Engineer: The target is FAD assembly factor SdhE from Hydrogenovibrio: MYQLLTPTWQILTEELQRKALANACRRGNAETEVLLKPYVSQLKNEDERILFARLLEQEDQALFEWMMDEMQAPDEFRELIRNIRRHYLQVEGSF

The starting nanobody, numbered sequentially like the target, is: QVQLQESGGGLVQAGGSLRLTCALSERDSDIVKLGWFRQPPGKEREFVASLYYDNGRTHYTDSVKGRFTISRDNAENTLYLQMNSLKTEDTAVYYCAAKLLDSGSPTRGEIYWGQGTQVTVSS

Predicted complex (target, then binder):
């Protein structure tokens, strides 16, 4: 799951890009997947899908650590990671 | 740490209206959503309404849909609950709440509560 942004990516439809991203959210731990996978529907444009793909190309251990504390993440991913955590906690409808 | 203070409770006749206010002590980028809960006499605290902090999307328990409106004033850092067409069943202590990101867990939030304000609806 470390190679998403290949030449093939450029020819995928938005729907196929979303499917590739959702599939790549399956990682070595369930906590990472439950945070990442629901966020795919929140990606509004290609630039956001590309940034999410770059996050998914990172190593599982790094992703896990960054999900625990986004301040450990590279600057480019911090806001995205906060938004992923925020979305997860928001989708609990009653609170 | 954010602190919450409710006001605007009181005694009102059925069919009437009240507006509850919740003052937040500060903006906090960790706030995920804001909400109102209520505790009727002799019952557990129950959810009333919530509002997403970033985009303002709202959610309501079924018994208040169409009668209550949750809203926020960003400039005043204040959460509101407009309660119209009040019924005796709405009698409760109303609490505002804020759910924040928890630095110890990415899948848990931490909930902070106000002290509560009494709403009594008489027939």
């Amino acid at each position: 799951m470390y190679q998403l942004l290949t030449p093939t990516w450029q020819i995928l439809t938005e729907e196929l890009q979303r499917k590739a991203l959702a599939n790549a959210c399956r990682r070595g731990n369930a906590e990472t997947e439950v945070l990442l996978k629901p966020y795919v529907s929140q990606l509004k444009n290609e630039d956001e899908r590309i940034l999410f793909a770059r996050l998914l190309e990172q190593e599982d251990q790094a992703l896990f650590e960054w999900m625990m504390d986004e301040m450990q993440a590279p600057d480019e991913f911090r806001e995205l990671i906060r938004n992923i955590r925020r979305h997860y906690l928001q989708v609990e409808g009653s609170f | 740490q954010v602190q919450l203070q409710e006001s605007g409770g009181g005694l009102v006749q059925a069919g009437g209206s009240l507006r509850l206010t919740c003052a937040l002590s500060e903006r906090d980028s960790d706030i995920v959503k804001l909400g109102w809960f209520r505790q009727p006499p002799g019952k557990e605290r129950e959810f009333v309404a919530s509002l997403y902090y970033d985009n303002g999307r709202t959610h309501y328990t079924d018994s208040v849909k169409g009668r209550f409106t949750i809203s926020r004033d960003n400039a005043e850092n204040t959460l509101y609950l407009q309660m119209n067409s009040l019924k005796t069943e709405d009698t409760a202590v109303y609490y505002c709440a804020a759910k924040l990101l928890d630095s110890g867990s990415p899948t848990r939030g931490e909930i902070y509560w106000g002290q509560g304000t009494q709403v009594t609806v008489s027939s």

Analyst: Every structure and every gain, loss or tie here is computed, not measured.

Engineer: Imagine the binder with D54S, G109L and I111Y. D54 hydrogen-bonds to target Q90, G109 grazes target L89, and I111 rests against target F95. How would affinity compare?

Analyst: It is predicted to be far lower, with no reliable bound structure. The larger side chains may crowd the interface, but no single mutation can be blamed.

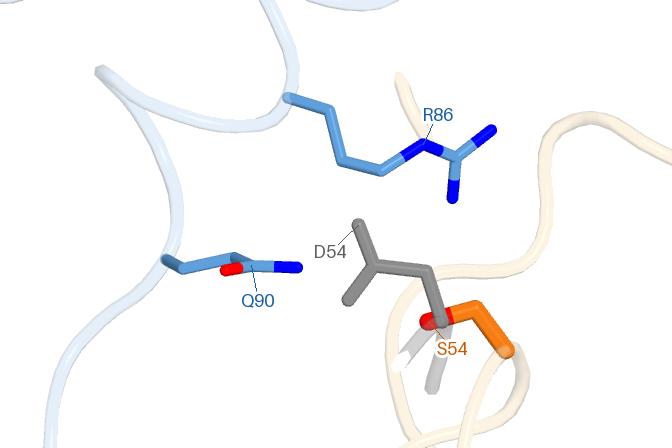
D54S beside target R86 and Q90, with the old side chain gray, the new orange and target residues blue. Only one of the repeated predictions is pictured each time, with dashes for its possible hydrogen bonds; only those that persist from model to model count as bonds in the text.

Engineer: Do S29N and D102Q improve binding? The backbone of S29 hydrogen-bonds to target R82 and R86, and that of D102 to target R85.

Analyst: Yes, predicted binding improves, and both carry forward. Those bonds persist, and binder G104 gains a backbone-to-backbone bond with target M68, perhaps because CDR3 settles differently.

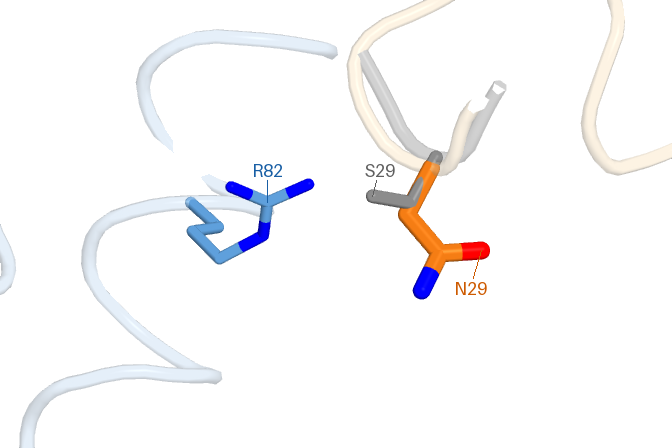
S29N beside target R82.

Engineer: Binder Y52 packs against target Q90 and bonds to its backbone. Does Y52G undermine the best design so far?

Analyst: No, it keeps pace in the predictions, though it isn't kept. Glycine hardly reaches Q90, and binder V32 and K33 lose bonds to it. Possibly in compensation, binder Y53 bonds to Q90 and D54 forms a salt bridge with target R86.

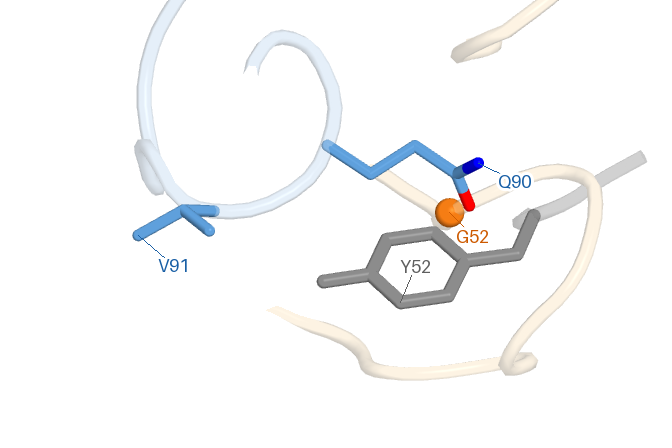
Y52G beside target Q90 and V91.

Engineer: Consider R108E, at a CDR3 position that only brushes target L89. Does it raise, lower or preserve binding?

Analyst: It raises predicted binding and is kept. Glutamate stays just as peripheral, while binder L101 gains contact with target R82 and binder P106 loses target R85. The charge reversal may suit this arginine-rich stretch of target helix.

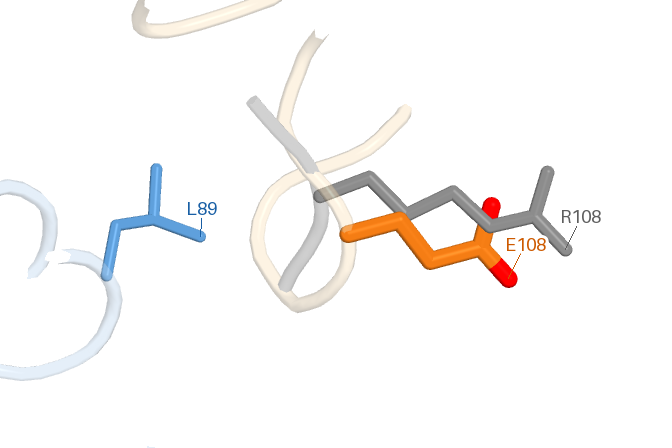
R108E beside target L89.

Engineer: Imagine adding K33Y, L34Y and S103H. K33 contacts target Q90 and F95, bonding to Q90's backbone. L34 grazes target F95, and S103 skims target M68, D69 and R85. How would affinity compare?

Analyst: It is expected to be much lower, and no dependable complex emerges. Two tyrosines may overfill the space around F95, though the mutations' effects can't be separated.

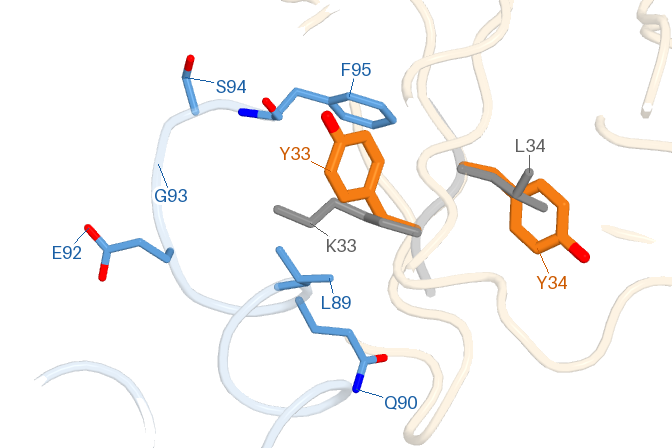
K33Y and L34Y overlaid on the earlier design's pose, near target L89, Q90 and F95.

Engineer: Do I31L, Y53I and D54E improve binding? I31 and Y53 make backbone bonds to target R86 and Q90, respectively. D54 salt-bridges that arginine and bonds to that glutamine.

Analyst: Yes, modelled binding improves, and all three stay. L31 keeps the backbone bond, I53 lies against target R86, and E54 packs and hydrogen-bonds with target H87 and Q90. Glutamate's extra reach plausibly helps, though the credit is shared.

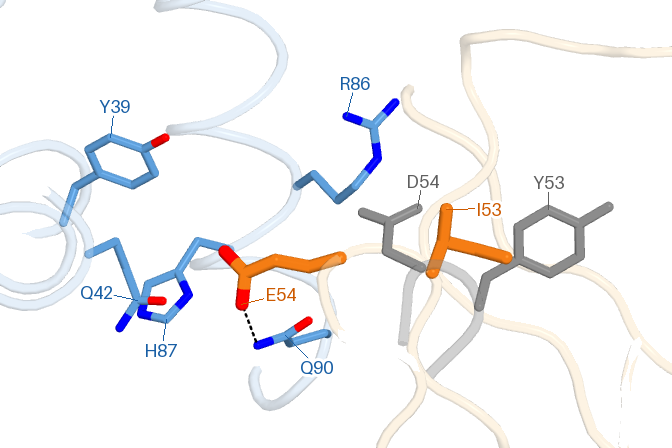
D54E and Y53I near target R86, H87 and Q90.

Engineer: Do A98L and I111V undermine that design? A98 scarcely meets target F95, while I111 sits against target S94 and F95.

Analyst: Yes, predicted binding weakens. L98 adds no real contact, V111 keeps only F95, and binder K99 loses its packing against target L89. Valine may be too short here.

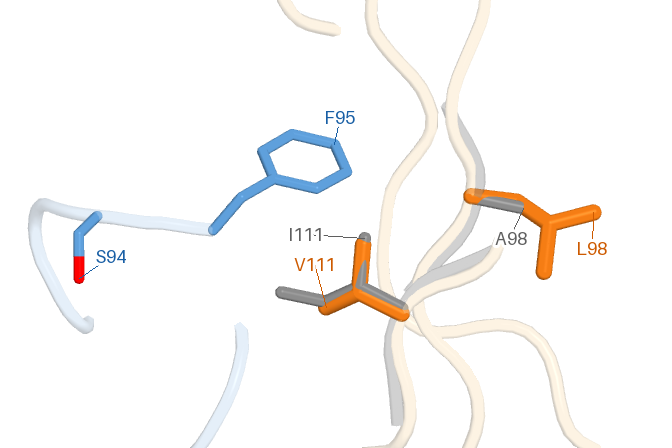
I111V and A98L beside target S94 and F95.

Engineer: Consider N29S with Y52G. N29's backbone bonds to target R82 and R86, and Y52 now leans on target Q90 and V91. Does binding rise, fall or hold?

Analyst: It is predicted to fall sharply. S29 adds a bond to target R82, but G52 nearly leaves Q90, and binder L31 and K33 lose hydrogen bonds. Y52G was neutral earlier, so either the reversion is costly or the altered CDR2 depends more on tyrosine.

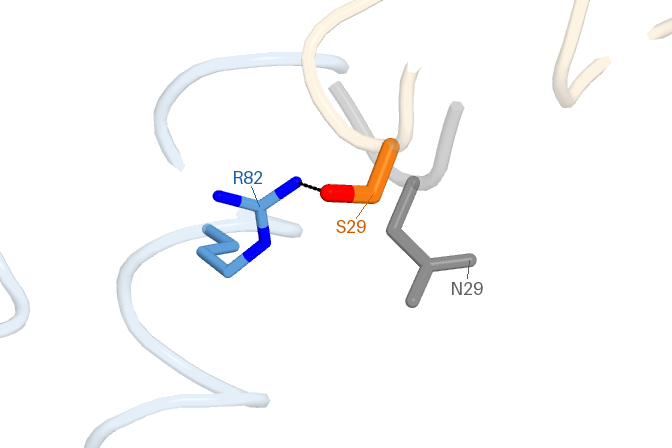
N29S beside target R82.

Engineer: Imagine only I111L, again at the contact with target S94 and F95. How would affinity compare?

Analyst: Computed affinity is far lower. Leucine keeps F95 but loses S94, binder K33 and K99 each lose a bond to the target backbone, and binder Y52 leaves target V91. Since size is unchanged, isoleucine's shape probably helps seat the target's tail.

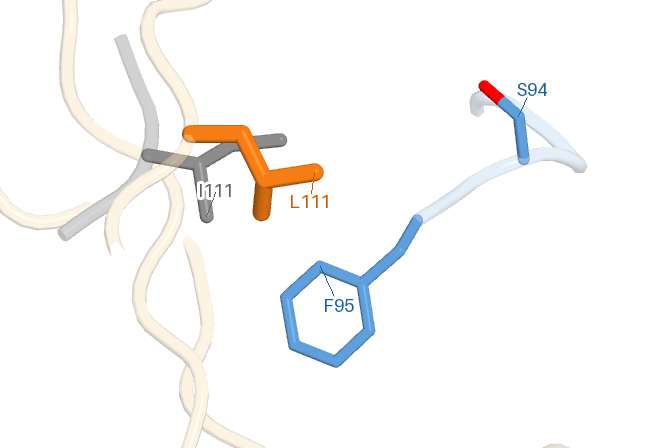
I111L beside target S94 and F95.

Engineer: Do G35D and L101T improve binding? G35 lightly touches target F95, and L101 lies along target R82 and R85.

Analyst: No, predicted binding is much worse, without a trustworthy pose. Aspartate may bury a charge beside the phenyl ring, and threonine may cover less of the arginines' hydrocarbon stems.

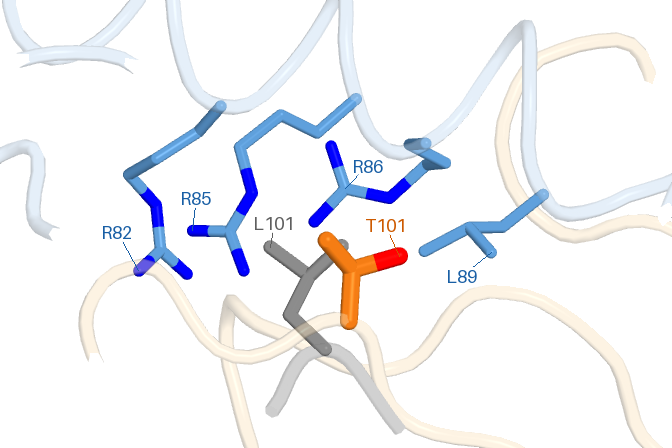
L101T overlaid on the earlier design's pose, near target R82, R85, R86 and L89.

Engineer: Do D30S and S103T undermine the best design so far? D30 salt-bridges target R82 but sits near the like-charged target E70. S103 skims target M68, D69 and R85.

Analyst: No, they are predicted to build on it, and both are kept. S30 just grazes target R86, T103 packs against D69, and binder S105 gains a backbone bond to R85. Binder N29 trades its bond to R82 for packing. Less repulsion and closer CDR3 contact may outweigh the lost salt bridge.

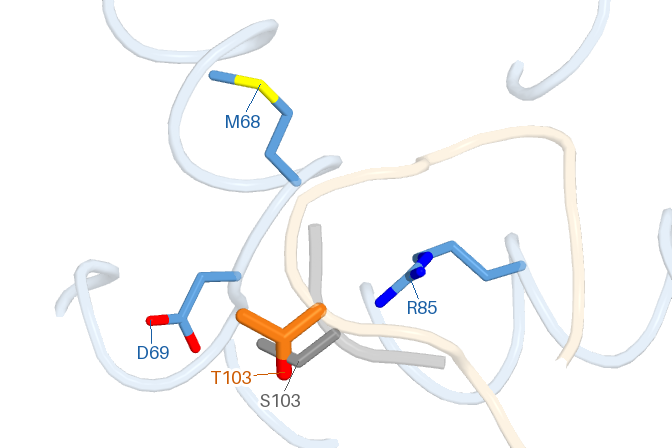
S103T beside target M68, D69 and R85.

Engineer: Consider L31F and K33R. L31's backbone bonds to target R86, while K33 packs against target Q90 and F95 and bonds to both backbones. What happens to binding?

Analyst: It drops steeply in the predictions. F31 keeps its bond, but R33 retains only the F95 packing. Arginine's broad tip may fit poorly where lysine bridged two residues, although phenylalanine could contribute.

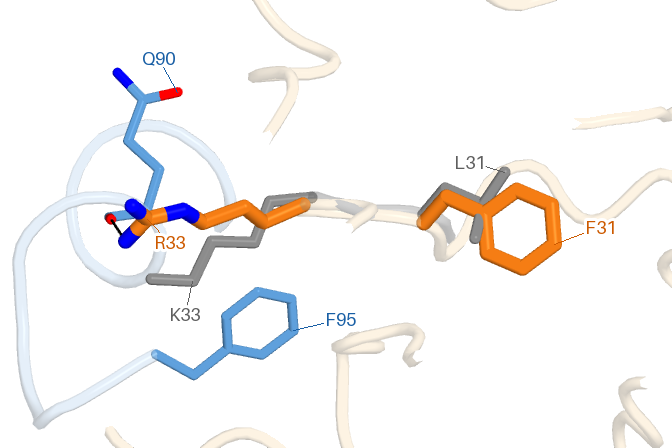
K33R and L31F with target Q90 and F95.

Engineer: Imagine S30D, L31F and Y52H. S30 grazes target R86, L31 bonds to it, and Y52 contacts target Q90 and V91. How would affinity compare?

Analyst: Predicted affinity is far lower. D30 regains both the bridge to target R82 and the repulsive proximity to target E70. H52 loses V91 and the bond to Q90's backbone, possibly loosening the target's tail, where binder K33 and K99 also lose bonds.

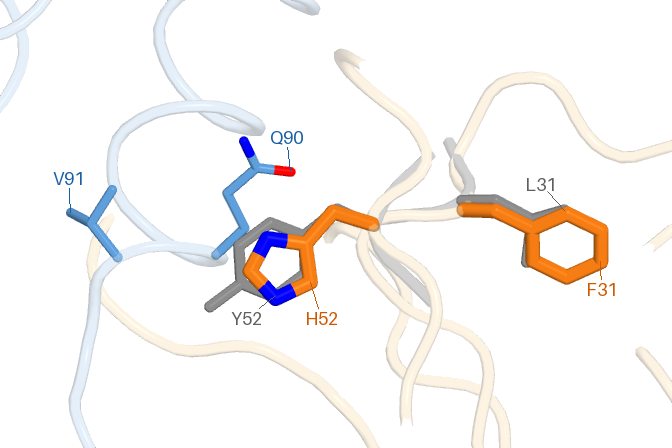
Y52H and L31F with target Q90 and V91.

Engineer: Do N29S and E54T improve binding? N29 contacts target R82 and R86, and E54 spans target R86, H87 and Q90.

Analyst: No, modelled binding is far worse. S29 keeps the same contacts, whereas T54 loses H87 and its packing against Q90, though it still bonds there. Shorter reach is a plausible cause, but N29S isn't cleared.

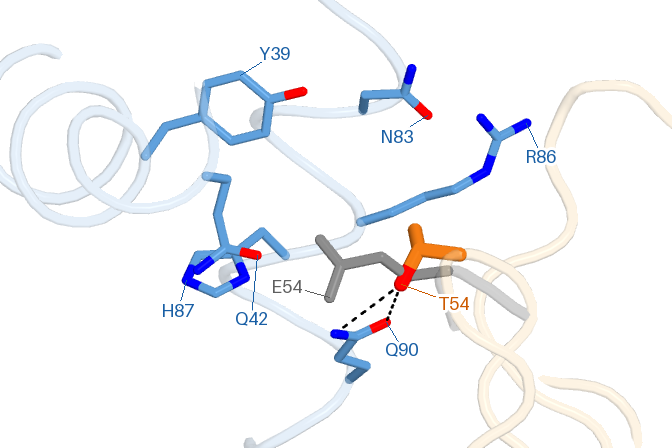
E54T near target R86, H87 and Q90.

Engineer: Do S50R and G109I undermine the design? S50 only brushes target F95, and G109 target L89.

Analyst: Yes, severely, by prediction. Each new side chain packs against its target neighbour, but binder K33 loses its bond to F95, and binder Y52 and K99 lose packing. The added bulk seems to displace better contacts.

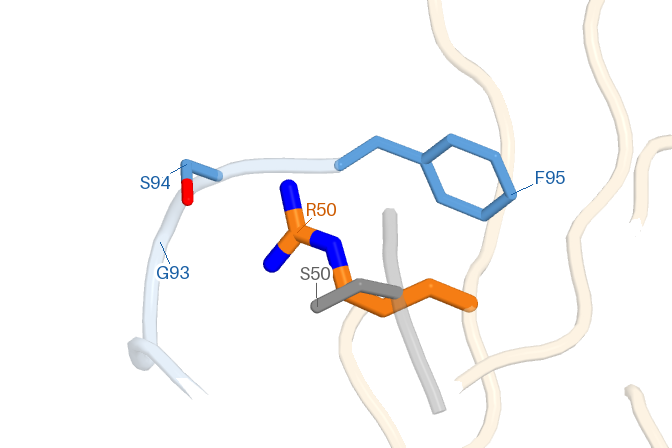
S50R beside target G93, S94 and F95.

Engineer: Consider K33R with Y52L. K33 bridges target Q90 and F95, while Y52 bonds to Q90 and covers target V91. Is binding raised, lowered or preserved?

Analyst: Predicted binding is greatly lowered. R33 bonds to the backbones of target V91 and S94 instead, and L52 keeps only Q90 packing. The relocated bonds apparently don't make up for what is lost.

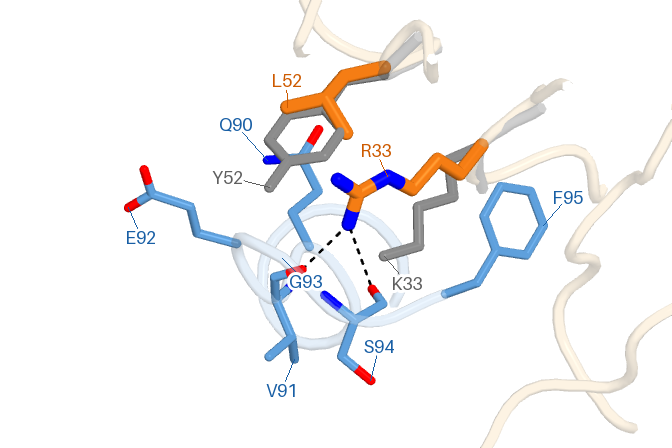
K33R and Y52L near target Q90, V91, S94 and F95.

Engineer: Imagine G109Q alone, where glycine barely reaches target L89. How would affinity compare?

Analyst: It is expected to be far lower, with no credible pose to supply contacts. Leucine, isoleucine and glutamine here all accompany large losses, suggesting that CDR3 needs glycine's small size or backbone freedom.

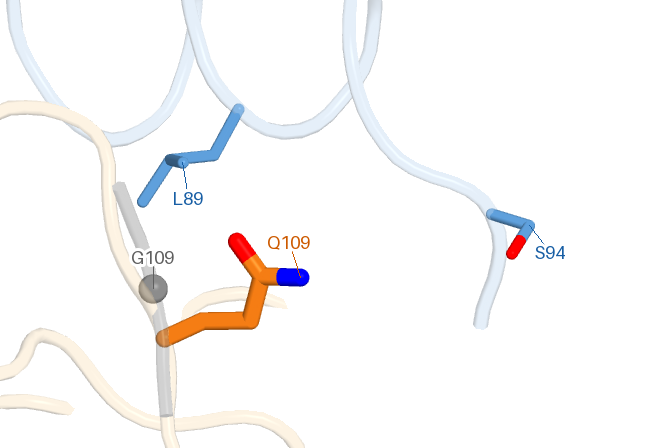
G109Q near target L89 and S94.

Engineer: Do N29R, S30G and V32I improve binding? N29 contacts target R82 and R86, S30 grazes the latter, and V32 nestles against target R86, L89 and Q90.

Analyst: No, predicted binding is worse. Those contacts survive, but R29 puts a positive charge beside target R82, and binder K99 loses packing against target L89. Repulsion may contribute.

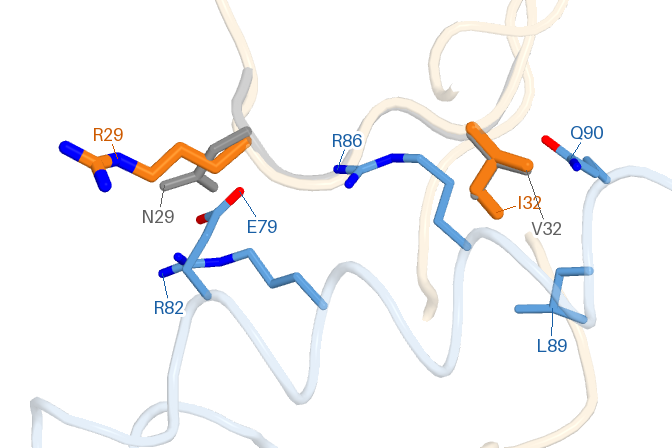
V32I and N29R near target R82, R86, L89 and Q90.

Engineer: Which design is best overall?

Analyst: The one carrying S29N, D30S, I31L, Y53I, D54E, D102Q, S103T and R108E. It has a confidently modelled interface and is predicted to bind far better than the start: QVQLQESGGGLVQAGGSLRLTCALSERDNSLVKLGWFRQPPGKEREFVASLYIENGRTHYTDSVKGRFTISRDNAENTLYLQMNSLKTEDTAVYYCAAKLLQTGSPTEGEIYWGQGTQVTVSS

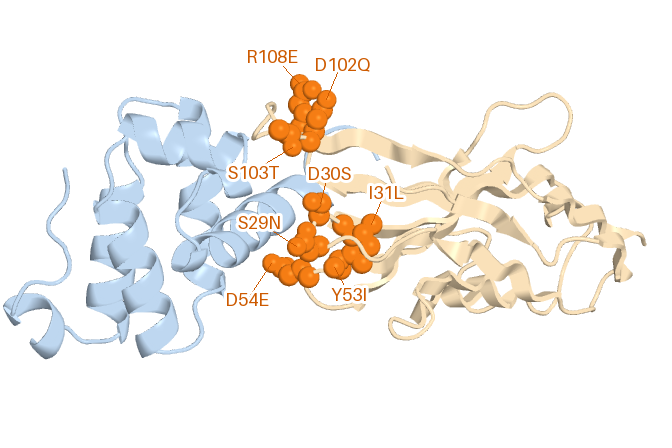
The final complex, with the target pale blue, the binder pale orange and side chains that differ from the start as orange spheres.

Engineer: What does this target want from a binder?

Analyst: The predictions favor enclosing the target's terminal F95 with binder K33, F37, A97, K99 and I111, with both lysines bonding to the target backbone. Along the target helix from R82 to V91, they favor hydrophobic binder V32, I53 and L101, aromatic Y52 and a long polar E54. Binder residues 102 to 107 extend the interface to target E31, L35, M67, M68 and D69, and binder position 108 does better with glutamate than arginine.

They disfavor replacing binder G109 or I111, even swapping the latter for leucine. With less certainty, because those mutations came in groups, they also disfavor replacing binder K33, adding bulk or charge around target F95, and placing like charges beside target E70 or R82.